Student: What surface does this nanobody cover? The target is a transglycosylase SLT domain-containing protein from the Patescibacteria group, possibly just one domain of it.

Target sequence: MVARTAPQLTPPAELSVSPEEVPQPVPARQRTPVDTEAIVRAYFADIPVMIDIAYCESRFTHYLPSGSALRGHIVPTDIGVMQINEYYHGDAARRLGLDLHTLEDNLAYARYLYTRQGTQPWYPSEHCWRRTLAAGS

Starting nanobody: QVQLVQSGGGLVQAGGSLRLSCAASVRHLGRFVTGWYRQAPGKQRELVADILPDGSTNYADSGKGRFTISRDNAKNTVYLQMNRLKPEDTAVYYCHAYDLYDPELDAWGQGTQVTVSS

This is the structural model for those sequences.
């Protein structure tokens, strides 16, 4: 009745159309853009001052174009979007299973610090994020 | 949803001991950062001790050497053993448990009064 030729997709031949121009693939190791601001805002929706701190410390920057985490220019051991000092905090981060050089874990460690000490770890930038709070966010 | 139910506490003479308990409704309390906080009248709530998922512990100076935090994962319960109590330890004690990755998994116990008489 129905022929054995199913109305099957001709998978590779048609989907591999236009192979002469591989439009995409710059090298696979090029970074995919990360919307750090959106991630920070979602993660700290319950603690709005931490969003202001992230802006003040890094302007919502975690990864450089190279893929490495941001370092502080005055204090190079300050790492990432929340500028957490890995010299002072590296051991505690490791005990929590956190890598300060990844965005997700930088934020998680910042939450750990906030839970214990409030905003005190970021006092050097208080003039930036405290004024933002006073302006009514 | 995490629920924490505290027990223990009460009145004790200076030099005495108490053990506080905090039982959790979650199956895997060991994935949480869990801690004890206290608040005396007119003071801010302060950390007393916490225990991390890997079992390591941290203590505030005020109780270091006298207080021990521990976790029983089979019972999903965290304890605070308080020895050599002083009148300055008088406060309401709260347990707190939270997940580092999911901010909605965050809860406080109801509080228990500890009163240390001289």
């Amino acid at each position: 009745m129905v022929a054995r030729t199913a109305p099957q997709l001709t998978p590779p031949a048609e989907l591999s159309v236009s192979p002469e121009e591989v439009p995409q693939p710059v090298p696979a190791r090029q970074r995919t853009p990360v919307d750090t601001e959106a991630i920070v805002r979602a993660y700290f929706a319950d603690i709005p001052v931490m969003i202001d701190i992230a802006y003040c410390e890094s302007r919502f920057t975690h990864y450089l174009p190279s893929g490495s985490a941001l370092r502080g220019h005055i204090v190079p051991t300050d790492i990432g979007v929340m500028q957490i000092n890995e010299y002072y905090h590296g051991d505690a981060a490791r005990r929590l299973g956190l890598d300060l050089h990844t965005l997700e874990d930088n934020l998680a460690y910042a939450r750990y610090l906030y839970t214990r000490q409030g905003t005190q770890p970021w006092y050097p930038s208080e003039h930036c994020w405290r004024r933002t709070l006073a302006a009514g966010s | 949803q995490v629920q924490l139910v505290q027990s223990g506490g009460g009145l004790v003479q200076a030099g005495g001991s108490l053990r506080l308990s905090c039982a959790a409704s979650v199956r895997h309390l060991g994935r949480f950062v869990t801690g004890w906080y206290r608040q005396a009248p007119g003071k801010q709530r302060e950390l007393v001790a916490d225990i991390l998922p890997d079992g390591s512990t941290n203590y505030a100076d005020s109780g270091k050497g006298r207080f021990t935090i521990s976790r029983d994962n089979a019972k999903n319960t965290v304890y605070l053993q308080m020895n050599r109590l002083k009148p300055e330890d008088t406060a309401v004690y709260y347990c707190h448990a939270y997940d580092l990755y999911d901010p909605e998994l965050d809860a406080w116990g109801q509080g228990t009064q500890v009163t240390v008489s001289s």

Tutor: It covers a largely helical patch, where the target's Tyr43, Leu96, Ala108, Tyr112 and Thr115 offer packing surfaces and Asp105 and Arg116 supply charges. Numbering runs sequentially along each chain, not by an antibody scheme. None of these binders has been made or tested, so every structure and outcome is a prediction.

Student: With the starting design as the baseline, what does tyrosine in place of the binder's Leu100 do?

Tutor: Predicted binding is greatly reduced. Leu100, in CDR3, nestles against the target's Leu96, Ala108 and Tyr112 while its backbone hydrogen-bonds to Tyr43. With tyrosine, no reliable pose emerges, perhaps because the ring is too bulky for that space.

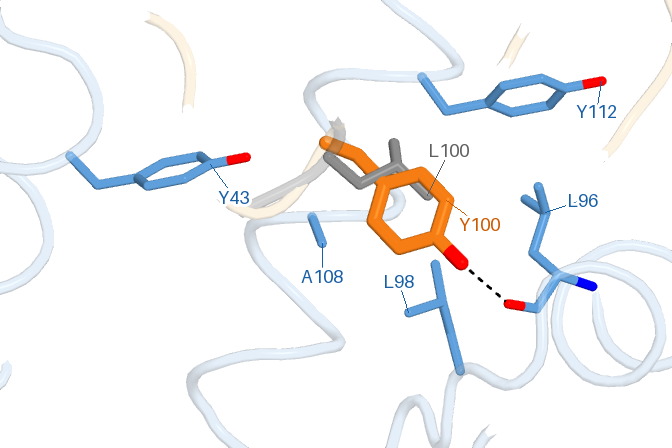
Tyrosine in place of Leu100 near the target's Tyr43, Leu96, Ala108 and Tyr112, with the old side chain gray, the new one orange and target residues blue. In every panel, a dashed line is a polar contact in that particular model; the text goes by what most predictions agree on, which may be fewer bonds.

Student: What about aspartate in place of Val33, with valine in place of Tyr101?

Tutor: Predicted affinity decreases sharply. In the baseline, Val33 in CDR1 rests on the target's Tyr112, and Tyr101 in CDR3 hydrogen-bonds to the target's Asp105. The variant has no dependable placement. Burying a charge or losing that bond could each be responsible.

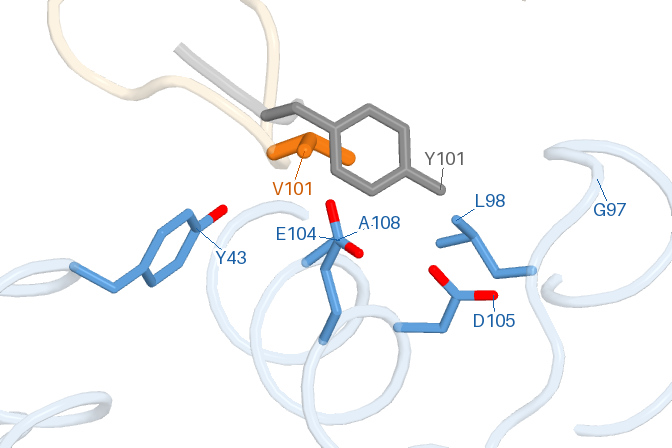
Valine in place of Tyr101, overlaid on the baseline pose near the target's Leu98 and Asp105.

Student: And proline in place of Leu100, with tyrosine in place of Pro103?

Tutor: The predicted effect is strongly negative, and the docking becomes uncertain. Proline lacks leucine's reach and restricts the backbone that bonds to the target's Tyr43. Pro103 only grazes the target's Tyr43, Asp46 and Arg111, but replacing it might also reshape CDR3.

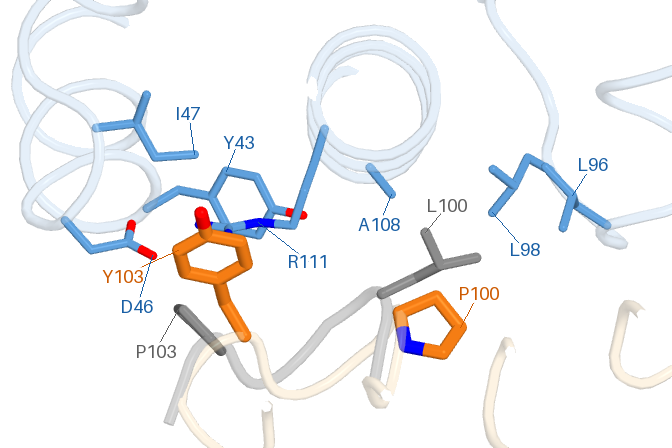
Proline in place of Leu100 and tyrosine in place of Pro103, overlaid on the baseline pose near the target's Tyr43, Leu96 and Arg111.

Student: How does arginine in place of Leu100 fare?

Tutor: It is predicted to bind far more weakly, with no settled pose. A long, charged side chain probably fits poorly into the nonpolar space among the target's Leu96, Ala108 and Tyr112.

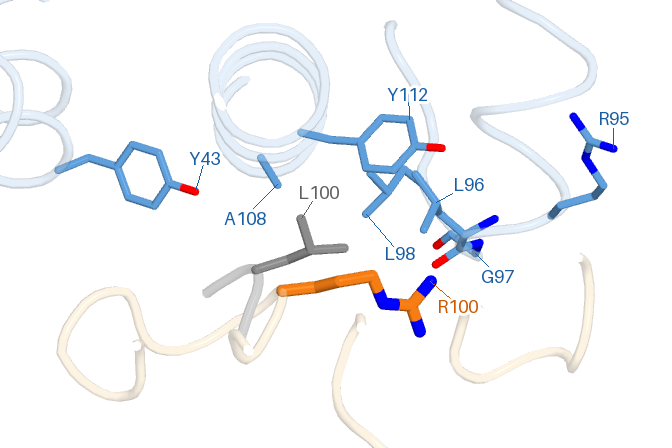
Arginine in place of Leu100, overlaid on the baseline pose near the target's Leu96, Ala108 and Tyr112.

Student: Suppose we put phenylalanine in place of Leu52 and arginine in place of Tyr98.

Tutor: The modelled interface deteriorates severely. Leu52 in CDR2 normally lies against the target's Leu96 and Tyr112, and Tyr98 in CDR3 against Thr115. The variant cannot be placed with confidence. The new ring may crowd its neighbours, or the arginine may be repelled by the target's Arg111.

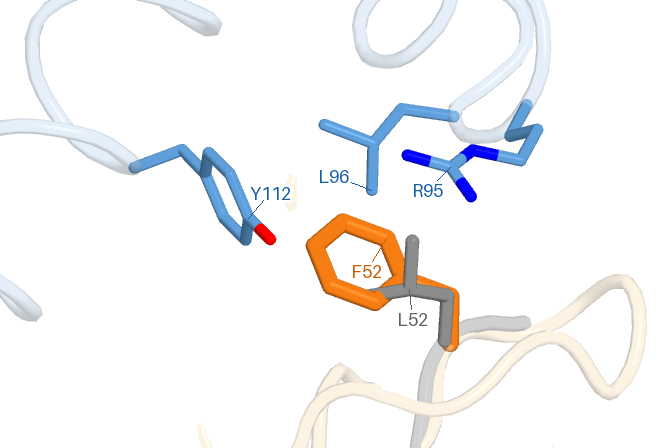
Phenylalanine in place of Leu52, overlaid on the baseline pose near the target's Arg95, Leu96 and Tyr112.

Student: What follows from lysine in place of Pro53, with valine in place of Tyr101?

Tutor: Predicted binding is reduced. Position 53 in CDR2 just brushes the target's Leu96 either way. Val101 cannot hydrogen-bond to the target's Asp105 and only skims Tyr43. The binder's Leu100 gains contact with Arg111, but that apparently fails to compensate.

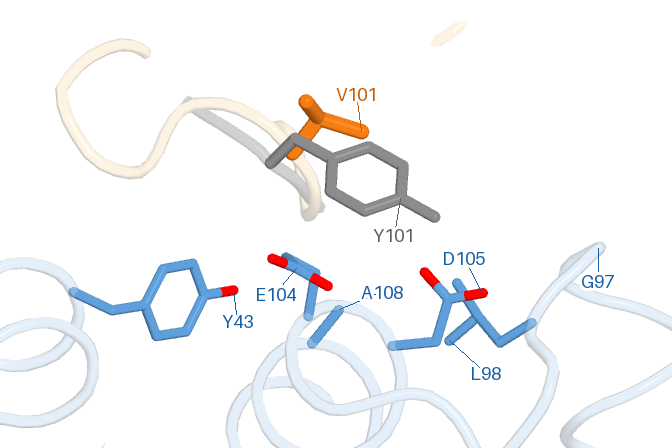
Valine in place of Tyr101, with the target's Tyr43, Leu98 and Asp105.

Student: What about tyrosine in place of Asp50 and serine in place of Tyr98?

Tutor: Predicted affinity decreases steeply, and no credible pose remains. Asp50 in CDR2 forms a salt bridge with the target's Arg116, which neutral tyrosine cannot do. Serine also removes the ring that lies on the target's Thr115, so the two effects cannot be separated.

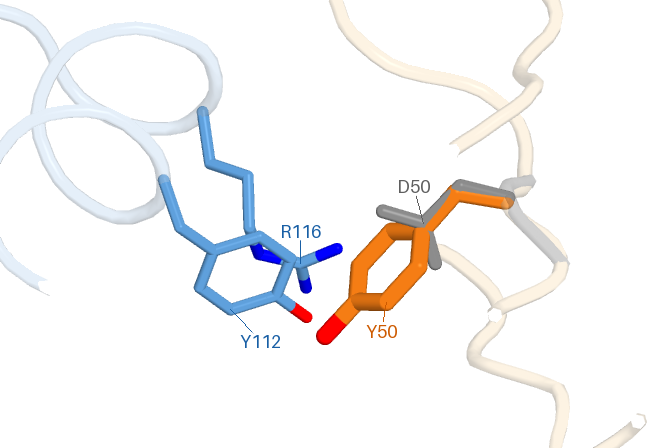
Tyrosine in place of Asp50, overlaid on the baseline pose beside the target's Tyr112 and Arg116.

Student: And serine in place of Leu100?

Tutor: This variant is predicted to bind much more weakly, without a well-defined pose. Small, polar serine would leave the space against the target's Leu96, Ala108 and Tyr112 unfilled. Together with tyrosine and arginine, it suggests that both size and nonpolar character matter here.

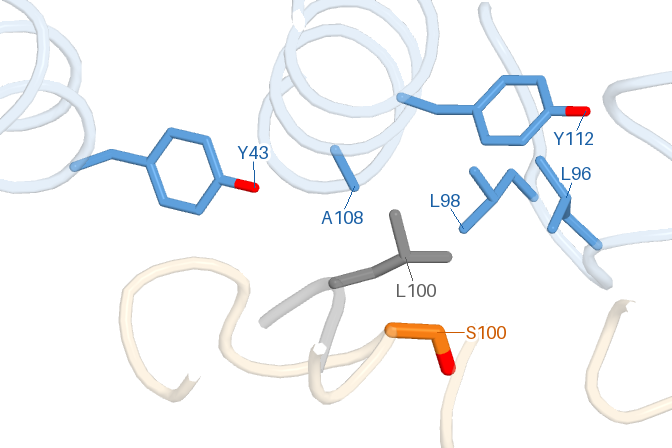
Serine in place of Leu100, overlaid on the baseline pose near the target's Leu96, Ala108 and Tyr112.

Student: What happens with leucine in place of Asn58 and histidine in place of Tyr101?

Tutor: The predicted effect is negative. In CDR2, Asn58 lightly touches the target's Arg95, Tyr112 and Arg116, whereas leucine leans on Arg116. The shorter His101 makes only glancing contact with the target's Leu98, Asp105 and Ala108. As with valine, the lost hydrogen bond to Asp105 is a plausible cause, though not an isolated one.

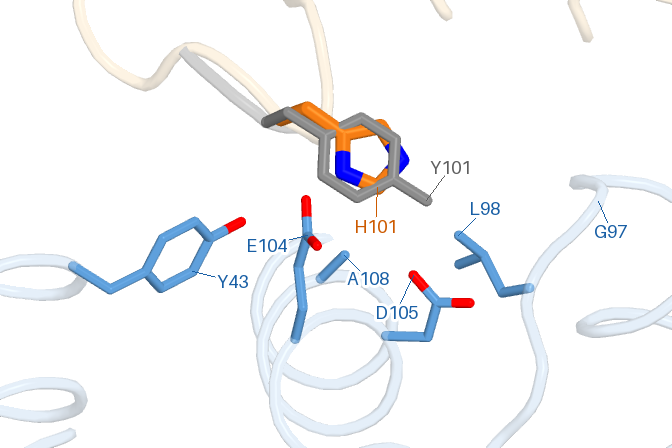
Histidine in place of Tyr101, with the target's Leu98, Asp105 and Ala108.

Student: Take asparagine in place of Asp50, phenylalanine in place of Leu52, lysine in place of Tyr101 and serine in place of Pro103.

Tutor: Predicted binding is reduced, and the nanobody docks differently. Asn50 has no lasting contact, so the bridge to the target's Arg116 is gone. Phe52 now meets the target's Leu64 and Pro65, and Ser103 meets Tyr55. Lys101 forms salt bridges with Glu57 and Asp78, so this says little about how lysine would suit Asp105.

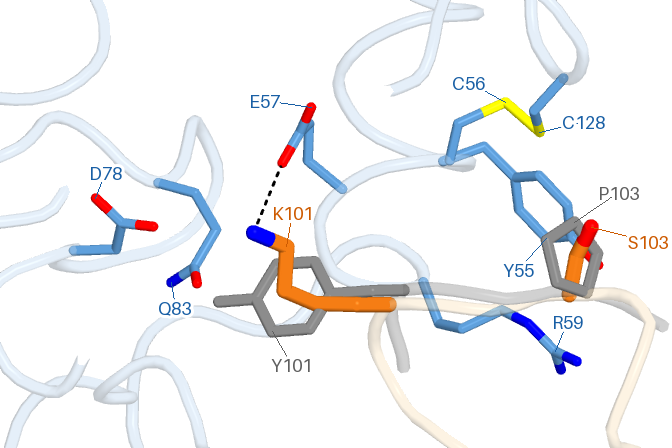
Lysine in place of Tyr101 and serine in place of Pro103, with the old binder overlaid on the new pose near the target's Tyr55, Glu57 and Asp78.

Student: What does valine in place of Tyr98 do?

Tutor: Predicted affinity increases, and this becomes the baseline. Valine gives up tyrosine's packing on the target's Thr115 and scarcely reaches Arg111. The gains lie elsewhere: the binder's Ser56 and Asn58 hydrogen-bond to the target's Arg95, and Leu100 packs against Arg111. Removing the ring may let the loops settle closer.

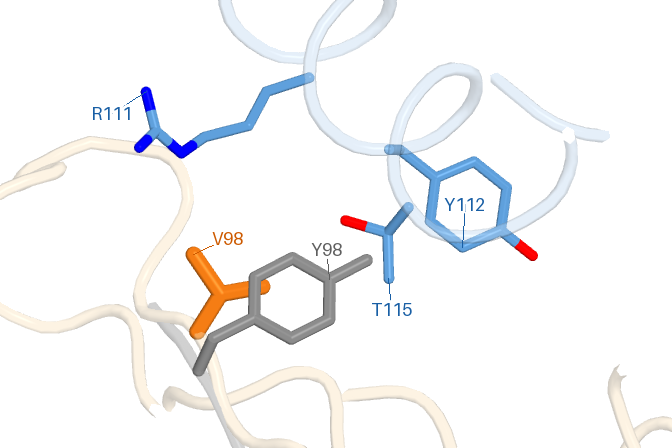
Valine in place of Tyr98, with the target's Arg111, Tyr112 and Thr115.

Student: From there, consider phenylalanine in place of Leu52, tyrosine in place of Asp54, glutamate in place of His96 and glutamine in place of Pro103.

Tutor: The modelled interface deteriorates drastically, leaving no trustworthy pose. In this baseline, Leu52 sits against the target's Arg95, Leu96 and Tyr112, while Asp54 in CDR2 grazes Arg95. In CDR3, the binder's His96 rests on the target's Thr115, and Pro103 on Tyr43 and Arg111. With so much disturbed, no single mutation can be blamed.

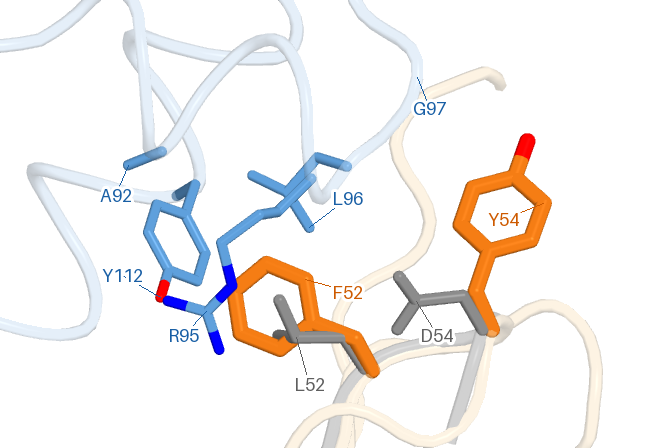
Phenylalanine in place of Leu52 and tyrosine in place of Asp54, overlaid on the baseline pose near the target's Arg95, Leu96 and Tyr112.

Student: How about glutamate in place of Asp50, with arginine in place of Tyr101?

Tutor: The variant is predicted to bind more tightly, and both mutations enter the baseline. Glu50 keeps aspartate's salt bridge to the target's Arg116 and hydrogen bond to Tyr112. It also packs against Tyr112, a contact the binder's Leu52 loses. Arg101 trades tyrosine's packing and hydrogen bond for a salt bridge with the target's Asp105 and a hydrogen bond to the Gly97 backbone. That charge pairing plausibly helps, though glutamate may contribute too.

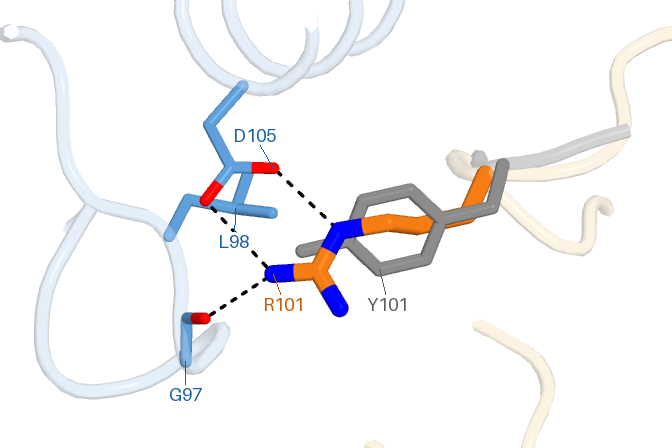
Arginine in place of Tyr101, with the target's Gly97, Leu98 and Asp105.

Student: What of aspartate in place of Glu50, asparagine in place of Asp54, serine in place of Leu100 and leucine in place of Pro103?

Tutor: Predicted binding is greatly reduced, and the placement is unreliable. Aspartate has already bridged to the target's Arg116, and Asp54 hardly touches Arg95. The likelier causes are in CDR3, where Leu100 and Pro103 both press against the target. Serine at 100 was very costly even alone.

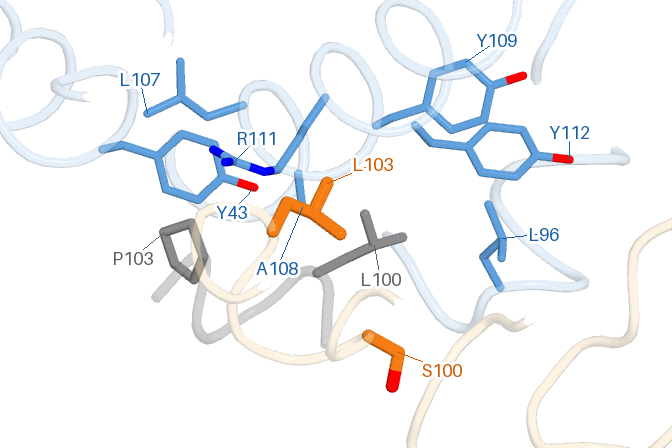
Serine in place of Leu100 and leucine in place of Pro103, overlaid on the baseline pose near the target's Tyr43, Leu96, Arg111 and Tyr112.

Student: And serine in place of Gly30, serine in place of Thr34, aspartate in place of Glu50 and asparagine in place of Asp54?

Tutor: The predicted effect is positive, so all four join the baseline. Positions 30 and 34 in CDR1 make no stable target contact before or after. Asp50 keeps the bonds to the target's Tyr112 and Arg116, and the packing on Tyr112 passes back to Leu52. Asn54 gains a hydrogen bond to the backbone of the target's Arg95, while Ser56 loses its bond to that residue. The amide can donate a hydrogen bond where aspartate cannot, which may help, but this step isolates no mutation.

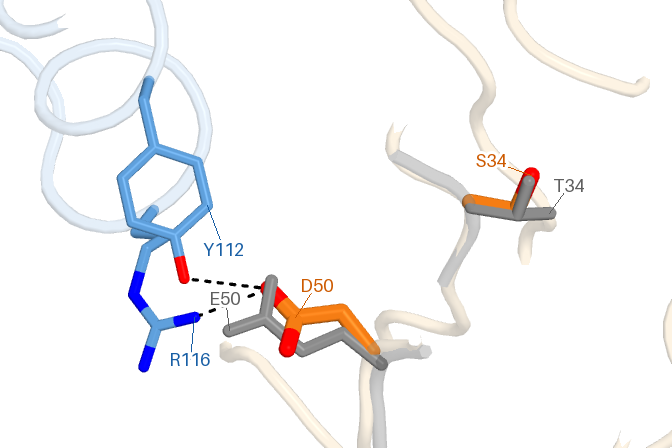
Aspartate in place of Glu50 and serine in place of Thr34, with the target's Tyr112 and Arg116.

Student: What does asparagine in place of Asp50 do by itself?

Tutor: Predicted affinity decreases dramatically, and no convincing pose is left. Asparagine is about the same size and can still hydrogen-bond, but it cannot form a salt bridge with the target's Arg116. Since aspartate and glutamate both suit this position, the negative charge appears to be what counts.

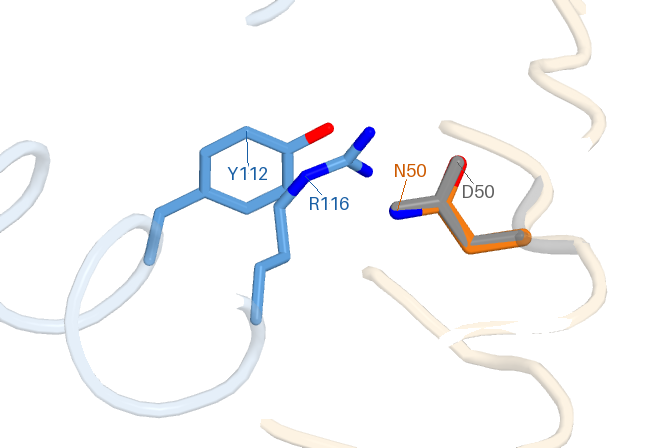
Asparagine in place of Asp50, overlaid on the baseline pose beside the target's Tyr112 and Arg116.

Student: And leucine in place of Pro103?

Tutor: Predicted binding is much reduced. Leucine lies against the target's Tyr43 and Arg111 just as proline does, so the local contacts don't explain it. Farther off, the binder's framework Tyr37 loses its packing on Arg116, and Leu100 its packing on Leu96. Proline's rigidity may hold CDR3 in a shape that seats the whole interface.

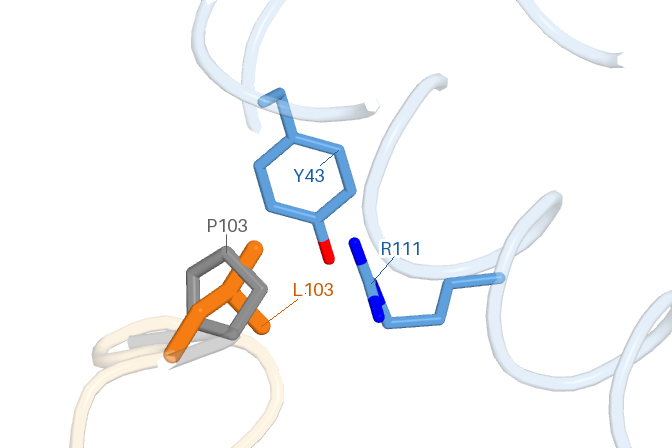
Leucine in place of Pro103, with the target's Tyr43 and Arg111.

Student: What about alanine in place of Leu100 and alanine in place of Pro103?

Tutor: The modelled interface deteriorates heavily, with no secure pose. Alanine at 100 is nonpolar but probably too short to span the target's Leu96, Ala108, Arg111 and Tyr112. At 103 it lacks the ring that rests on Tyr43 and Arg111. Either loss could matter.

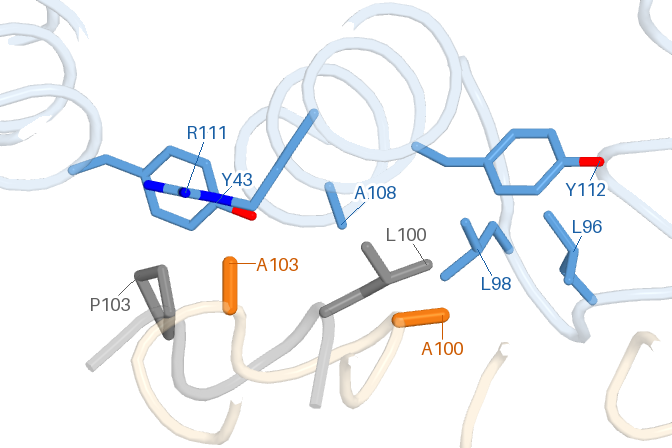
Alanine in place of both Leu100 and Pro103, overlaid on the baseline pose near the target's Tyr43, Leu96, Arg111 and Tyr112.

Student: Which design comes out best overall?

Tutor: The baseline carrying Ser30, Ser34, Asn54, Val98 and Arg101, with position 50 back to aspartate. It is predicted to bind far more tightly than the start, with a confidently modelled interface.

Final nanobody: QVQLVQSGGGLVQAGGSLRLSCAASVRHLSRFVSGWYRQAPGKQRELVADILPNGSTNYADSGKGRFTISRDNAKNTVYLQMNRLKPEDTAVYYCHAVDLRDPELDAWGQGTQVTVSS

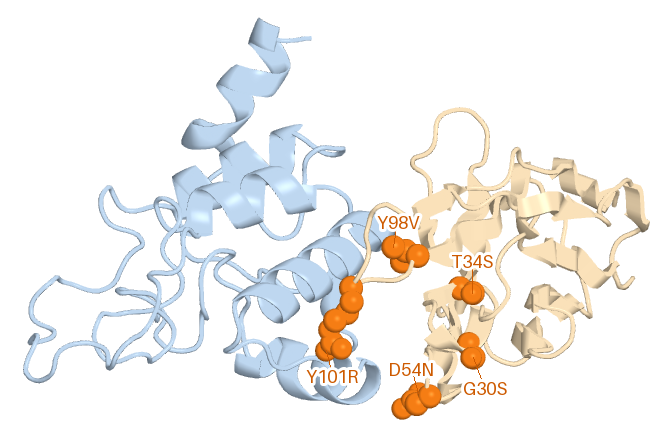
The whole final complex, with the target pale blue, the binder pale orange and side chains that differ from the start as orange spheres.

Student: So what does this target want from a binder?

Tutor: The predictions favor a nonpolar centre with matched charges around it. The binder's Leu100 fills the space by the target's Leu96, Ala108 and Tyr112, flanked by Val33 and Leu52, while Pro103 rests on Tyr43 and Arg111. An acidic side chain at 50 pairs with the target's Arg116, and the binder's Asp106 pairs with Arg111.

Compact valine is preferred to tyrosine at 98. Arginine at 101 suits the target's Asp105, and asparagines at 54 and 58 hydrogen-bond to Arg95, though the evidence for these is less direct. The binder's Tyr37, His96 and Trp108 cover Thr115.

The predictions argue against aromatic, charged or small side chains at 100, a neutral one at 50, and replacing Pro103. More tentatively, they disfavor phenylalanine at 52 and side chains at 101 that cannot bond to the target's Asp105.